The target was the Hpt domain protein from Roseimaritima.

Target sequence: MNEHQKNRFSAALRRLAGDTDLLCCMASMVASDAEEVLAKLTRAIEAGDTASVSVTAHQLKGMLSTFETDSPVTELQELIDAARRHDAEATREQFQSLEPQLSELLAEISALQQRV

Starting nanobody, numbered sequentially along its chain: DVQLQESGGGLVQAGGSLRLSCAASGSTSSIRIMGWWRQAPGKEREFVARIHSDGRTYLADSVKGRFTISIDSAENTLALQMNRLKPEDTAVYYCFAAAYRLYWGQGTQVTVSS

Computed backbone of the complex, before any changes:
């Protein structure tokens, strides 16, 4: 990991007792699966399928929680809550502002994968 | 979901040995890494050891040569053999497992008296 990445994920590294190799290994385990889950969430939002939104957002929150405990991960819980109320319009509105932040976080996680 | 249960902690004299165990249950097929952290009173959590699904092991410098990590994959049971224990090894020891997310147990107390 470079110094920029260590600064970006400093809280996550502290939670892992400073084990940078472990964080990178976990990024490798999650990166492509989390991208697929985000794509599924996007389709569920577009379809107004609040049951699928709830399940998929919960799954994504779990995958991202190792790397980030603040925004945008905290806002996934708001999305889950709206989906559980069957409020498709609220889920669309919340996801519109949330999606770019989730995509950026996933790109940052993907960059932690050890490719040499 | 994965549940982890530690056992084997206790009180031991300096120079003695303990063996910790961690049983994993639930959705265990996705686990790729298991290991141990420890936390002494008033200190931050510290890495102790981990074992990867491919058999690679990693130990903290402070425990190399004294601790051995192993896994019984048939029983999904992680073990930490702790030899030549020192008072500095006194801590709560936590088992962890890494899959798409991180899981950890409740911890087991290890106390090493002089």
């Amino acid at each position: 990991m470079n110094e920029h990445q260590k600064n970006r994920f400093s809280a996550a590294l502290r939670r892992l007792a400073g084990d940078t190799d472990l964080l990178c290994c976990m990024a490798s385990m999650v990166a492509s699966d989390a991208e697929e889950v985000l794509a599924k969430l996007t389709r569920a939002i577009e379809a107004g399928d609040t049951a699928s939104v709830s399940v998929t957002a919960h799954q994504l929150k779990g995958m991202l929680s190792t790397f980030e405990t603040d925004s945008p991960v905290t806002e996934l819980q708001e999305l889950i809550d709206a989906a559980r109320r069957h409020d498709a319009e609220a889920t669309r509105e919340q996801f519109q502002s949330l999606e770019p932040q989730l995509s950026e976080l996933l790109a940052e996680i993907s960059a932690l994968q050890q490719r040499v | 979901d994965v549940q982890l249960q530690e056992s084997g902690g206790g009180l031991v004299q300096a120079g003695g040995s303990l063996r910790l165990s961690c049983a994993a249950s639930g959705s265990t097929s996705s686990i790729r890494i298991m290991g141990w952290w420890r936390q002494a009173p008033g200190k931050e959590r510290e890495f102790v050891a981990r074992i990867h699904s491919d058999g690679r092991t990693y130990l903290a410098d402070s425990v190399k040569g004294r601790f051995t990590i192993s896994i019984d994959s048939a029983e999904n049971t992680l073990a930490l053999q702790m030899n030549r224990l020192k008072p500095e090894d006194t801590a709560v020891y936590y088992c962890f497992a890494a899959a798409y997310r991180l899981y950890w147990g409740q911890g087991t107390q290890v106390t090493v008296s002089s």

All structures and binding effects described here were computed, not measured.

## Step 1: Y100S and R101I

In the binder's CDR3, Y100 rested against target G62 and M63, and R101 against G62. Together, Y100S and R101I were predicted to stabilize the complex and formed the new baseline.

S100 hydrogen-bonded to target D33 and the M29 backbone while contacting V30, D33 and M63, and I101 covered G62 and M63. A small hydroxyl beside the acid and a nonpolar group beside the methionine plausibly suited this helical surface, though neither substitution could be credited alone.

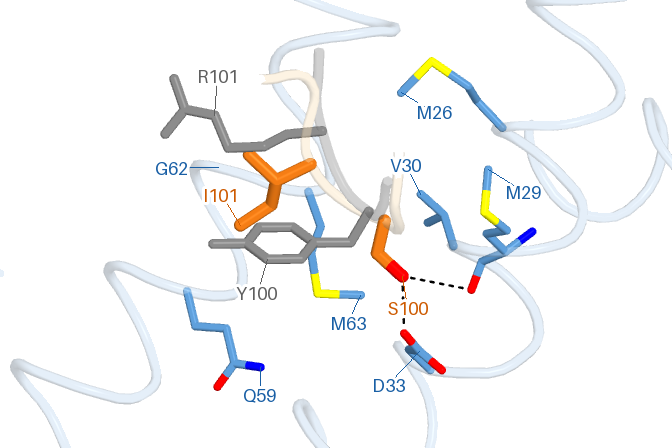
Y100S and R101I near target M29, D33, G62 and M63, with old side chains gray, new ones orange and target residues blue. In every panel, a dashed line is a polar contact in that particular model; the text counts only contacts that most of the models share.

## Step 2: S100I and L102V

S100I replaced the serine bonded to target M29 and D33, while L102V shortened a CDR3 leucine lying against target M26. Predicted affinity decreased sharply. The variant could not be placed reliably on the target, so lost hydrogen bonding and shorter reach were only possible explanations.

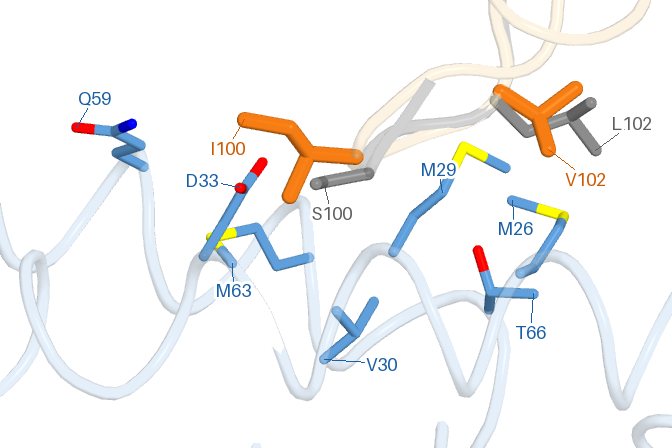
S100I and L102V laid onto the baseline's pose, near target M26, M29 and D33.

## Step 3: R32W and R50N

R32 in CDR1 contacted target M29, and R50 in CDR2 touched target L22 and formed a salt bridge with D19. With R32W and R50N, the nanobody was predicted to bind worse.

It sat differently, with W32 against target D21 and C25 and N50 hydrogen-bonded to D19. Losing the charge pair may have mattered, but the tryptophan could also have been responsible.

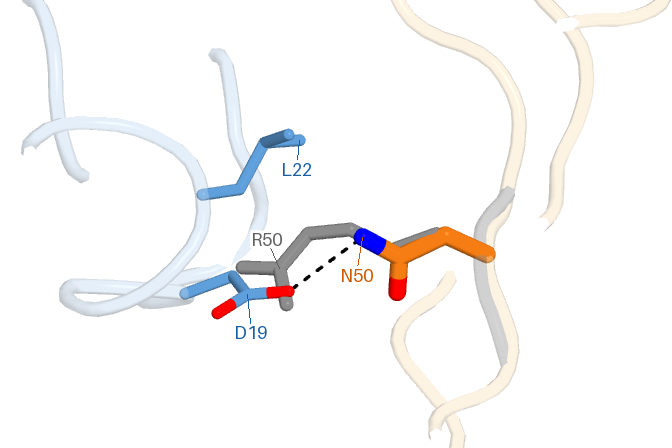
R50N near target D19 and L22, with the old binder laid onto the new pose.

## Step 4: S100N

S100N put an amide in place of the hydroxyl bonded to target M29 and D33. Predicted affinity was essentially unchanged, and the baseline kept serine. Asparagine lost the M29 backbone bond but retained the D33 bond and contact with V30 and M63, suggesting that another compact polar residue could serve.

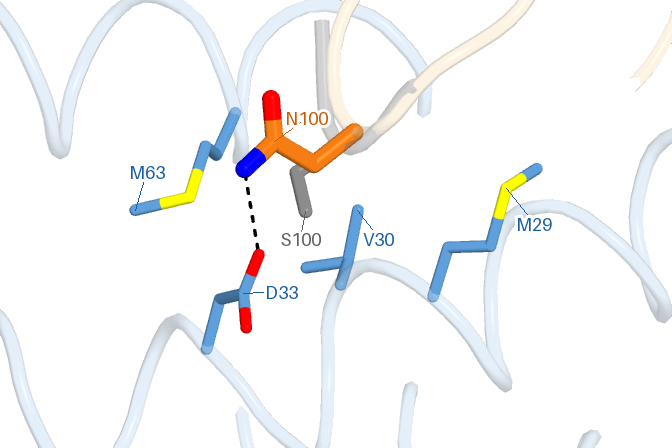
S100N among target M29, V30, D33 and M63.

## Step 5: R50P

R50P removed the arginine that paired with target D19 and touched L22. It was predicted to destabilize the complex greatly, and no dependable binding arrangement emerged. Proline cannot form a salt bridge, and its ring may also have distorted the CDR2 backbone.

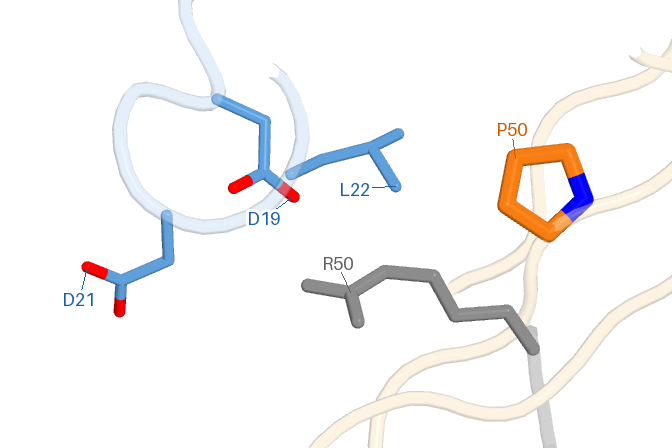
R50P with target D19, D21 and L22.

## Step 6: R56T

R56T changed a CDR2 residue that had no consistent contact with the target. Predicted affinity increased, and the substitution joined the baseline. T56 made no lasting contact either, so the interface did not explain the gain.

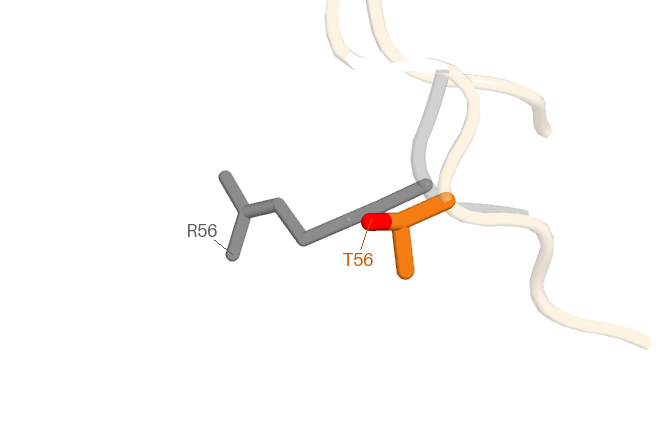
R56T, with no target residue close enough to be drawn.

## Step 7: I33V and L102I

The binder's I33, in CDR1, lay against target L22 and C25, and its L102 against target M26. The pair I33V and L102I was predicted to bind much worse.

V33 kept L22 but lost C25, I102 still met M26, and framework W37 gained contact with target A17. Exact side-chain shape probably mattered at one or both positions, since each remained hydrophobic.

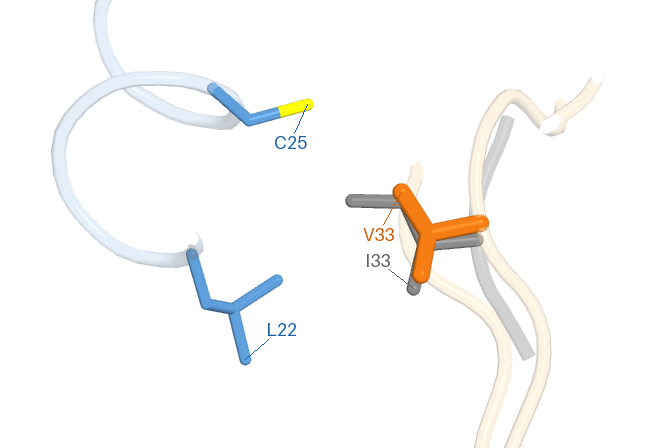
I33V beside target L22 and C25.

## Step 8: A99G

A99G removed the methyl group from a CDR3 residue that only grazed target M26 and M29. This was predicted to stabilize the complex and was carried forward.

G99 remained at the fringe of the same residues, and binder I33 lost contact with target C25, so no added contact accounted for the gain. Glycine's backbone freedom may have let the loop settle with less strain.

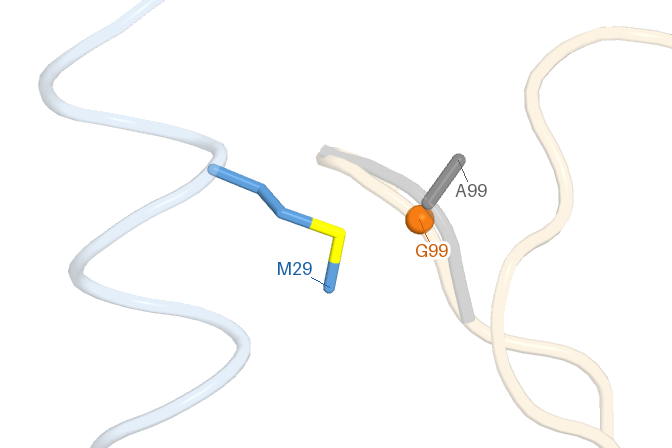
A99G next to target M29.

## Step 9: I33M and I101S

I33M and I101S replaced the isoleucines touching target L22 and target G62 and M63, respectively. Predicted affinity fell steeply.

M33 reached target M29 as well as L22, but S101 only brushed M26, G62 and M63, and binder S100 lost contact with target V30. Thinner nonpolar packing at 101 was a plausible cause, although the methionine may have contributed.

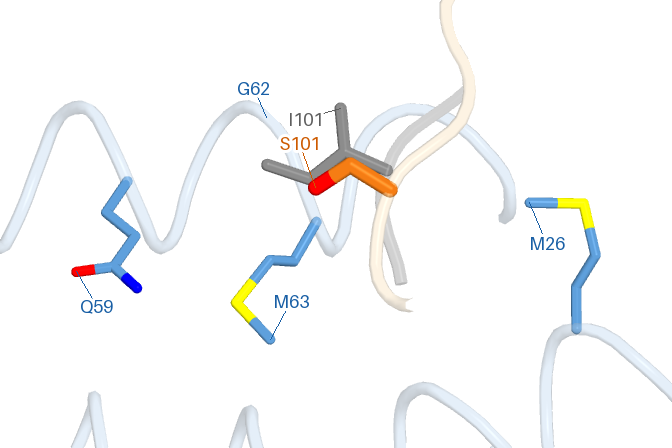
I101S near target M26, Q59, G62 and M63.

## Step 10: H52L

H52L altered a CDR2 histidine that lightly touched target C25. The variant was predicted to bind far worse. L52 found no stable partner on the target, while binder R50 gained a salt bridge with target D21. These contacts did not account for so large a loss.

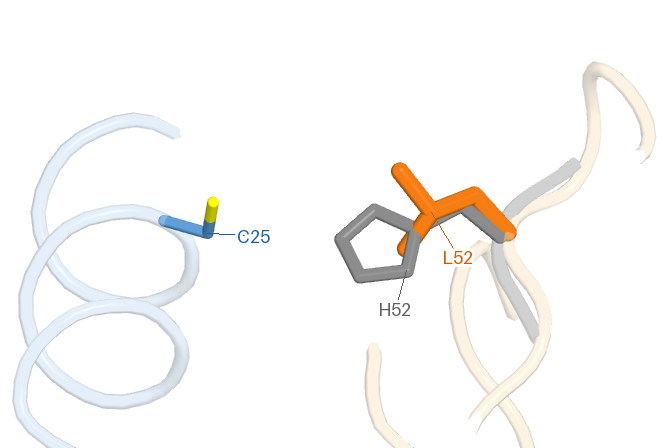
H52L beside target C25.

## Step 11: S100Y

S100Y restored the original tyrosine where serine bonded to target M29 and D33 and contacted V30 and M63. The reversal was predicted to destabilize the complex strongly.

Y100 kept the D33 bond and added a backbone hydrogen bond with target T66, but lost the bond to M29. Elsewhere, framework R45 lost its bond to the target's R15 backbone, I101 left target M63, and L102 moved from target M26 to L16. The bulky ring apparently made its own contacts at the expense of others.

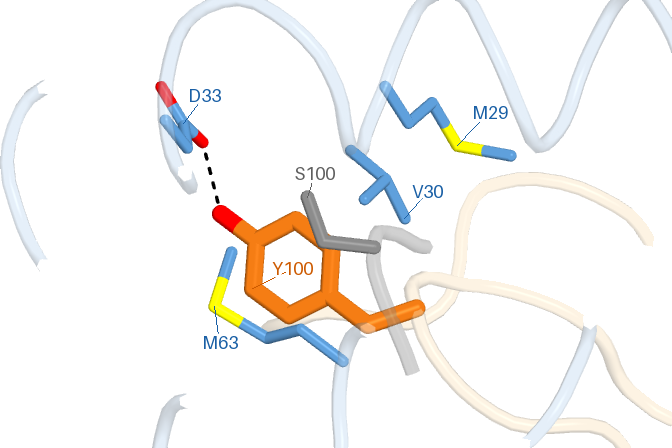
S100Y among target M29, V30, D33 and M63.

## Step 12: I33R

I33R introduced a charge where the binder's isoleucine rested on target L22. Predicted affinity dropped markedly, and the modelled placement was too uncertain to interpret. A long, charged side chain was probably a poor partner for the nonpolar leucine.

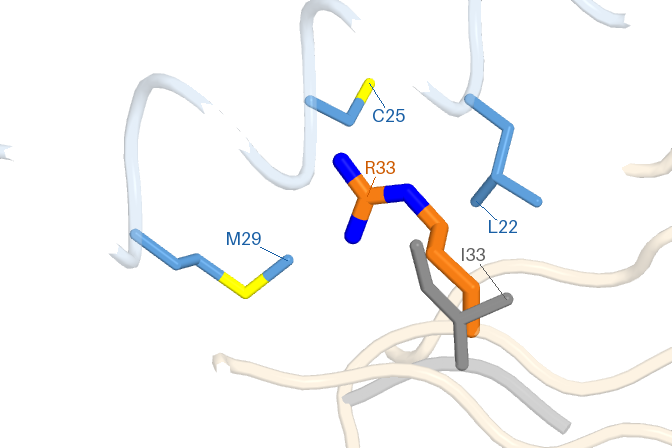
I33R with target L22, C25 and M29.

## Step 13: S100R

S100R exchanged the serine bonded to target M29 and D33 for arginine. The nanobody was predicted to bind much worse.

R100 formed a salt bridge with D33 but gave up the M29 backbone bond and the M63 contact. Alongside the tyrosine and asparagine results, this suggested that small size mattered more here than complementary charge.

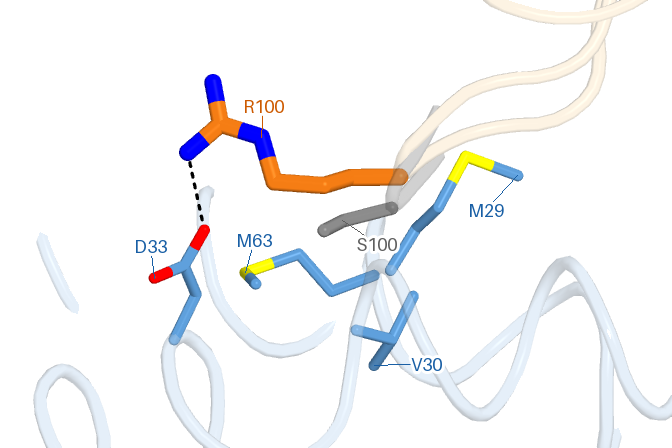
S100R near target M29, V30, D33 and M63.

## Step 14: F96W

F96W enlarged the CDR3 aromatic ring lying against target L22. The predicted stability of the complex stayed about level, and phenylalanine remained in the baseline. W96 met the same leucine, so the larger ring seemed to fit without adding anything useful.

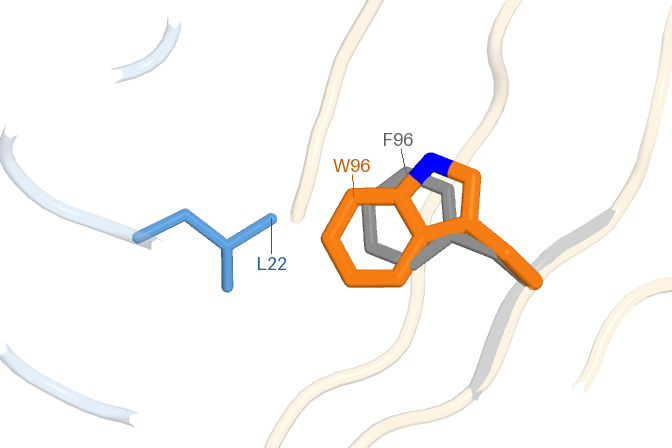
F96W beside target L22.

## Step 15: I101E

I101E placed an acid where isoleucine covered target G62 and M63. A large decrease in predicted affinity followed.

E101 still touched both residues, while binder S100 lost target V30 and L102 gained target L16. Glycine and methionine offer no countercharge, so drawing a carboxylate away from water there was probably costly.

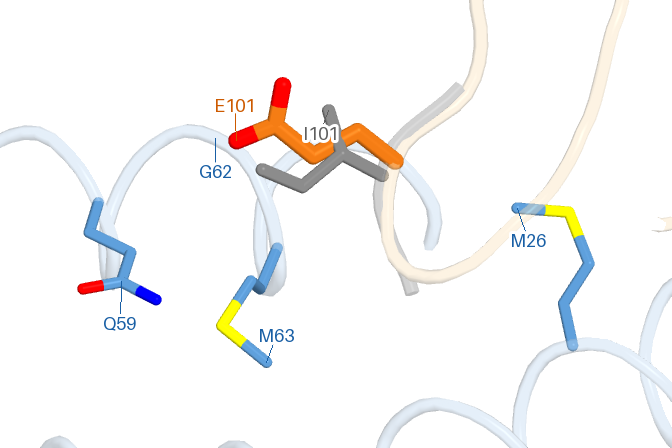
I101E near target M26, Q59, G62 and M63.

## Step 16: R50N and S100M

R50N replaced the salt-bridge partner of target D19, and S100M the hydroxyl bonded to target M29 and D33. The combination was predicted to destabilize the complex severely and gave no trustworthy bound structure. Disturbing both polar sites was a likely reason, but their shares could not be separated.

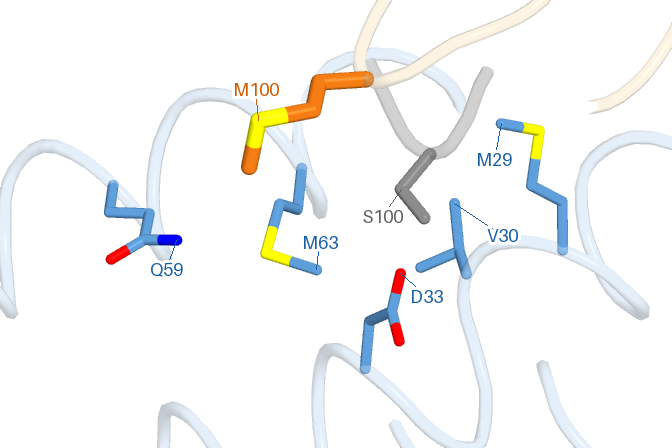
S100M with target M29, V30, D33 and M63.

## Step 17: L102V

L102V, this time alone, shortened the leucine contacting target M26. The variant was predicted to bind far worse.

V102 still reached M26, but binder A98 no longer did. In the framework, R45 lost its bond to target R15 and W37 picked up target A17. Valine, which branches closer to the backbone, may have shifted how the nanobody was seated.

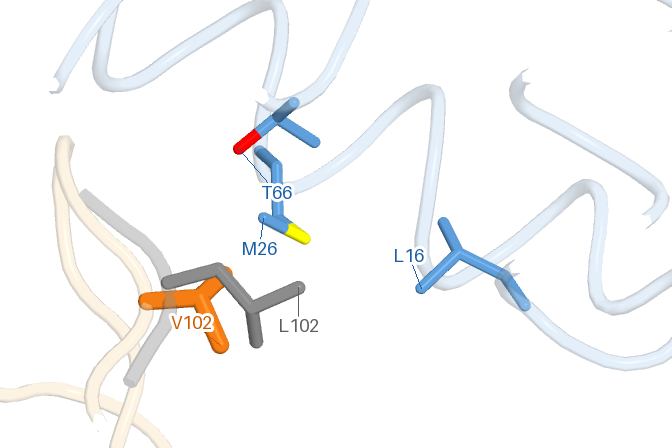
L102V near target L16, M26 and T66.

## Step 18: F96Q

F96Q swapped the ring against target L22 for a polar amide. Predicted affinity decreased greatly.

Q96 scarcely reached L22, and again R45 lost target R15 while W37 gained target A17. Since tryptophan had been tolerated, this position probably needed a broad nonpolar face.

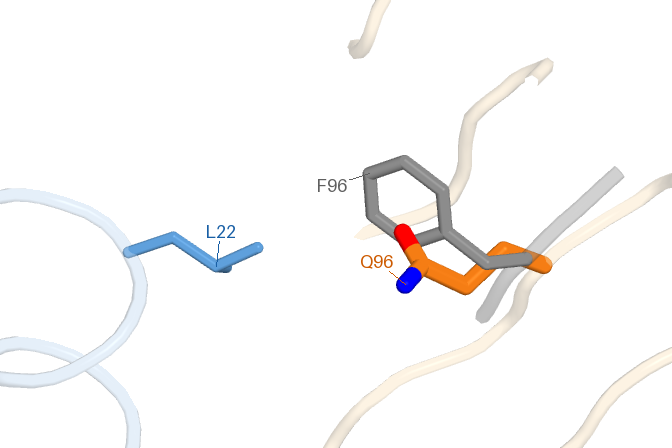
F96Q beside target L22.

## The final design

The best design was the baseline from step 8, carrying Y100S, R101I, R56T and A99G. It was predicted to bind far better than the starting nanobody, and its interface was modelled with confidence.

Final sequence: DVQLQESGGGLVQAGGSLRLSCAASGSTSSIRIMGWWRQAPGKEREFVARIHSDGTTYLADSVKGRFTISIDSAENTLALQMNRLKPEDTAVYYCFAAGSILYWGQGTQVTVSS

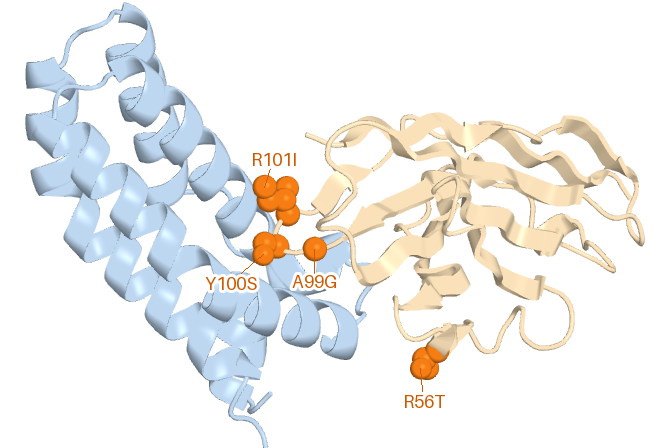
The final complex, with the target pale blue, the binder pale orange and side chains that differ from the start as orange spheres.

## What the predictions favored

The predictions favored nonpolar side chains against the target's helices: isoleucine at binder position 33 and an aromatic ring at 96 for target L22, A98 and L102 for target M26, and isoleucine at 101 for target G62 and M63. Position 100 did best with a small polar residue, serine or asparagine, hydrogen-bonded to target D33.

Around this core, binder R50 paired with target D19, while R32, W37 and R45 met target M29, L16 and the R15 backbone, respectively. Binder H52, T56 and G99 were preferred despite little or no direct contact.

The changes to avoid, by these predictions, were bulk at 100, arginine at 33, an acid at 101, a polar amide at 96, valine at 102 and leucine at 52. Every variant that gave up R50 was also predicted to bind worse.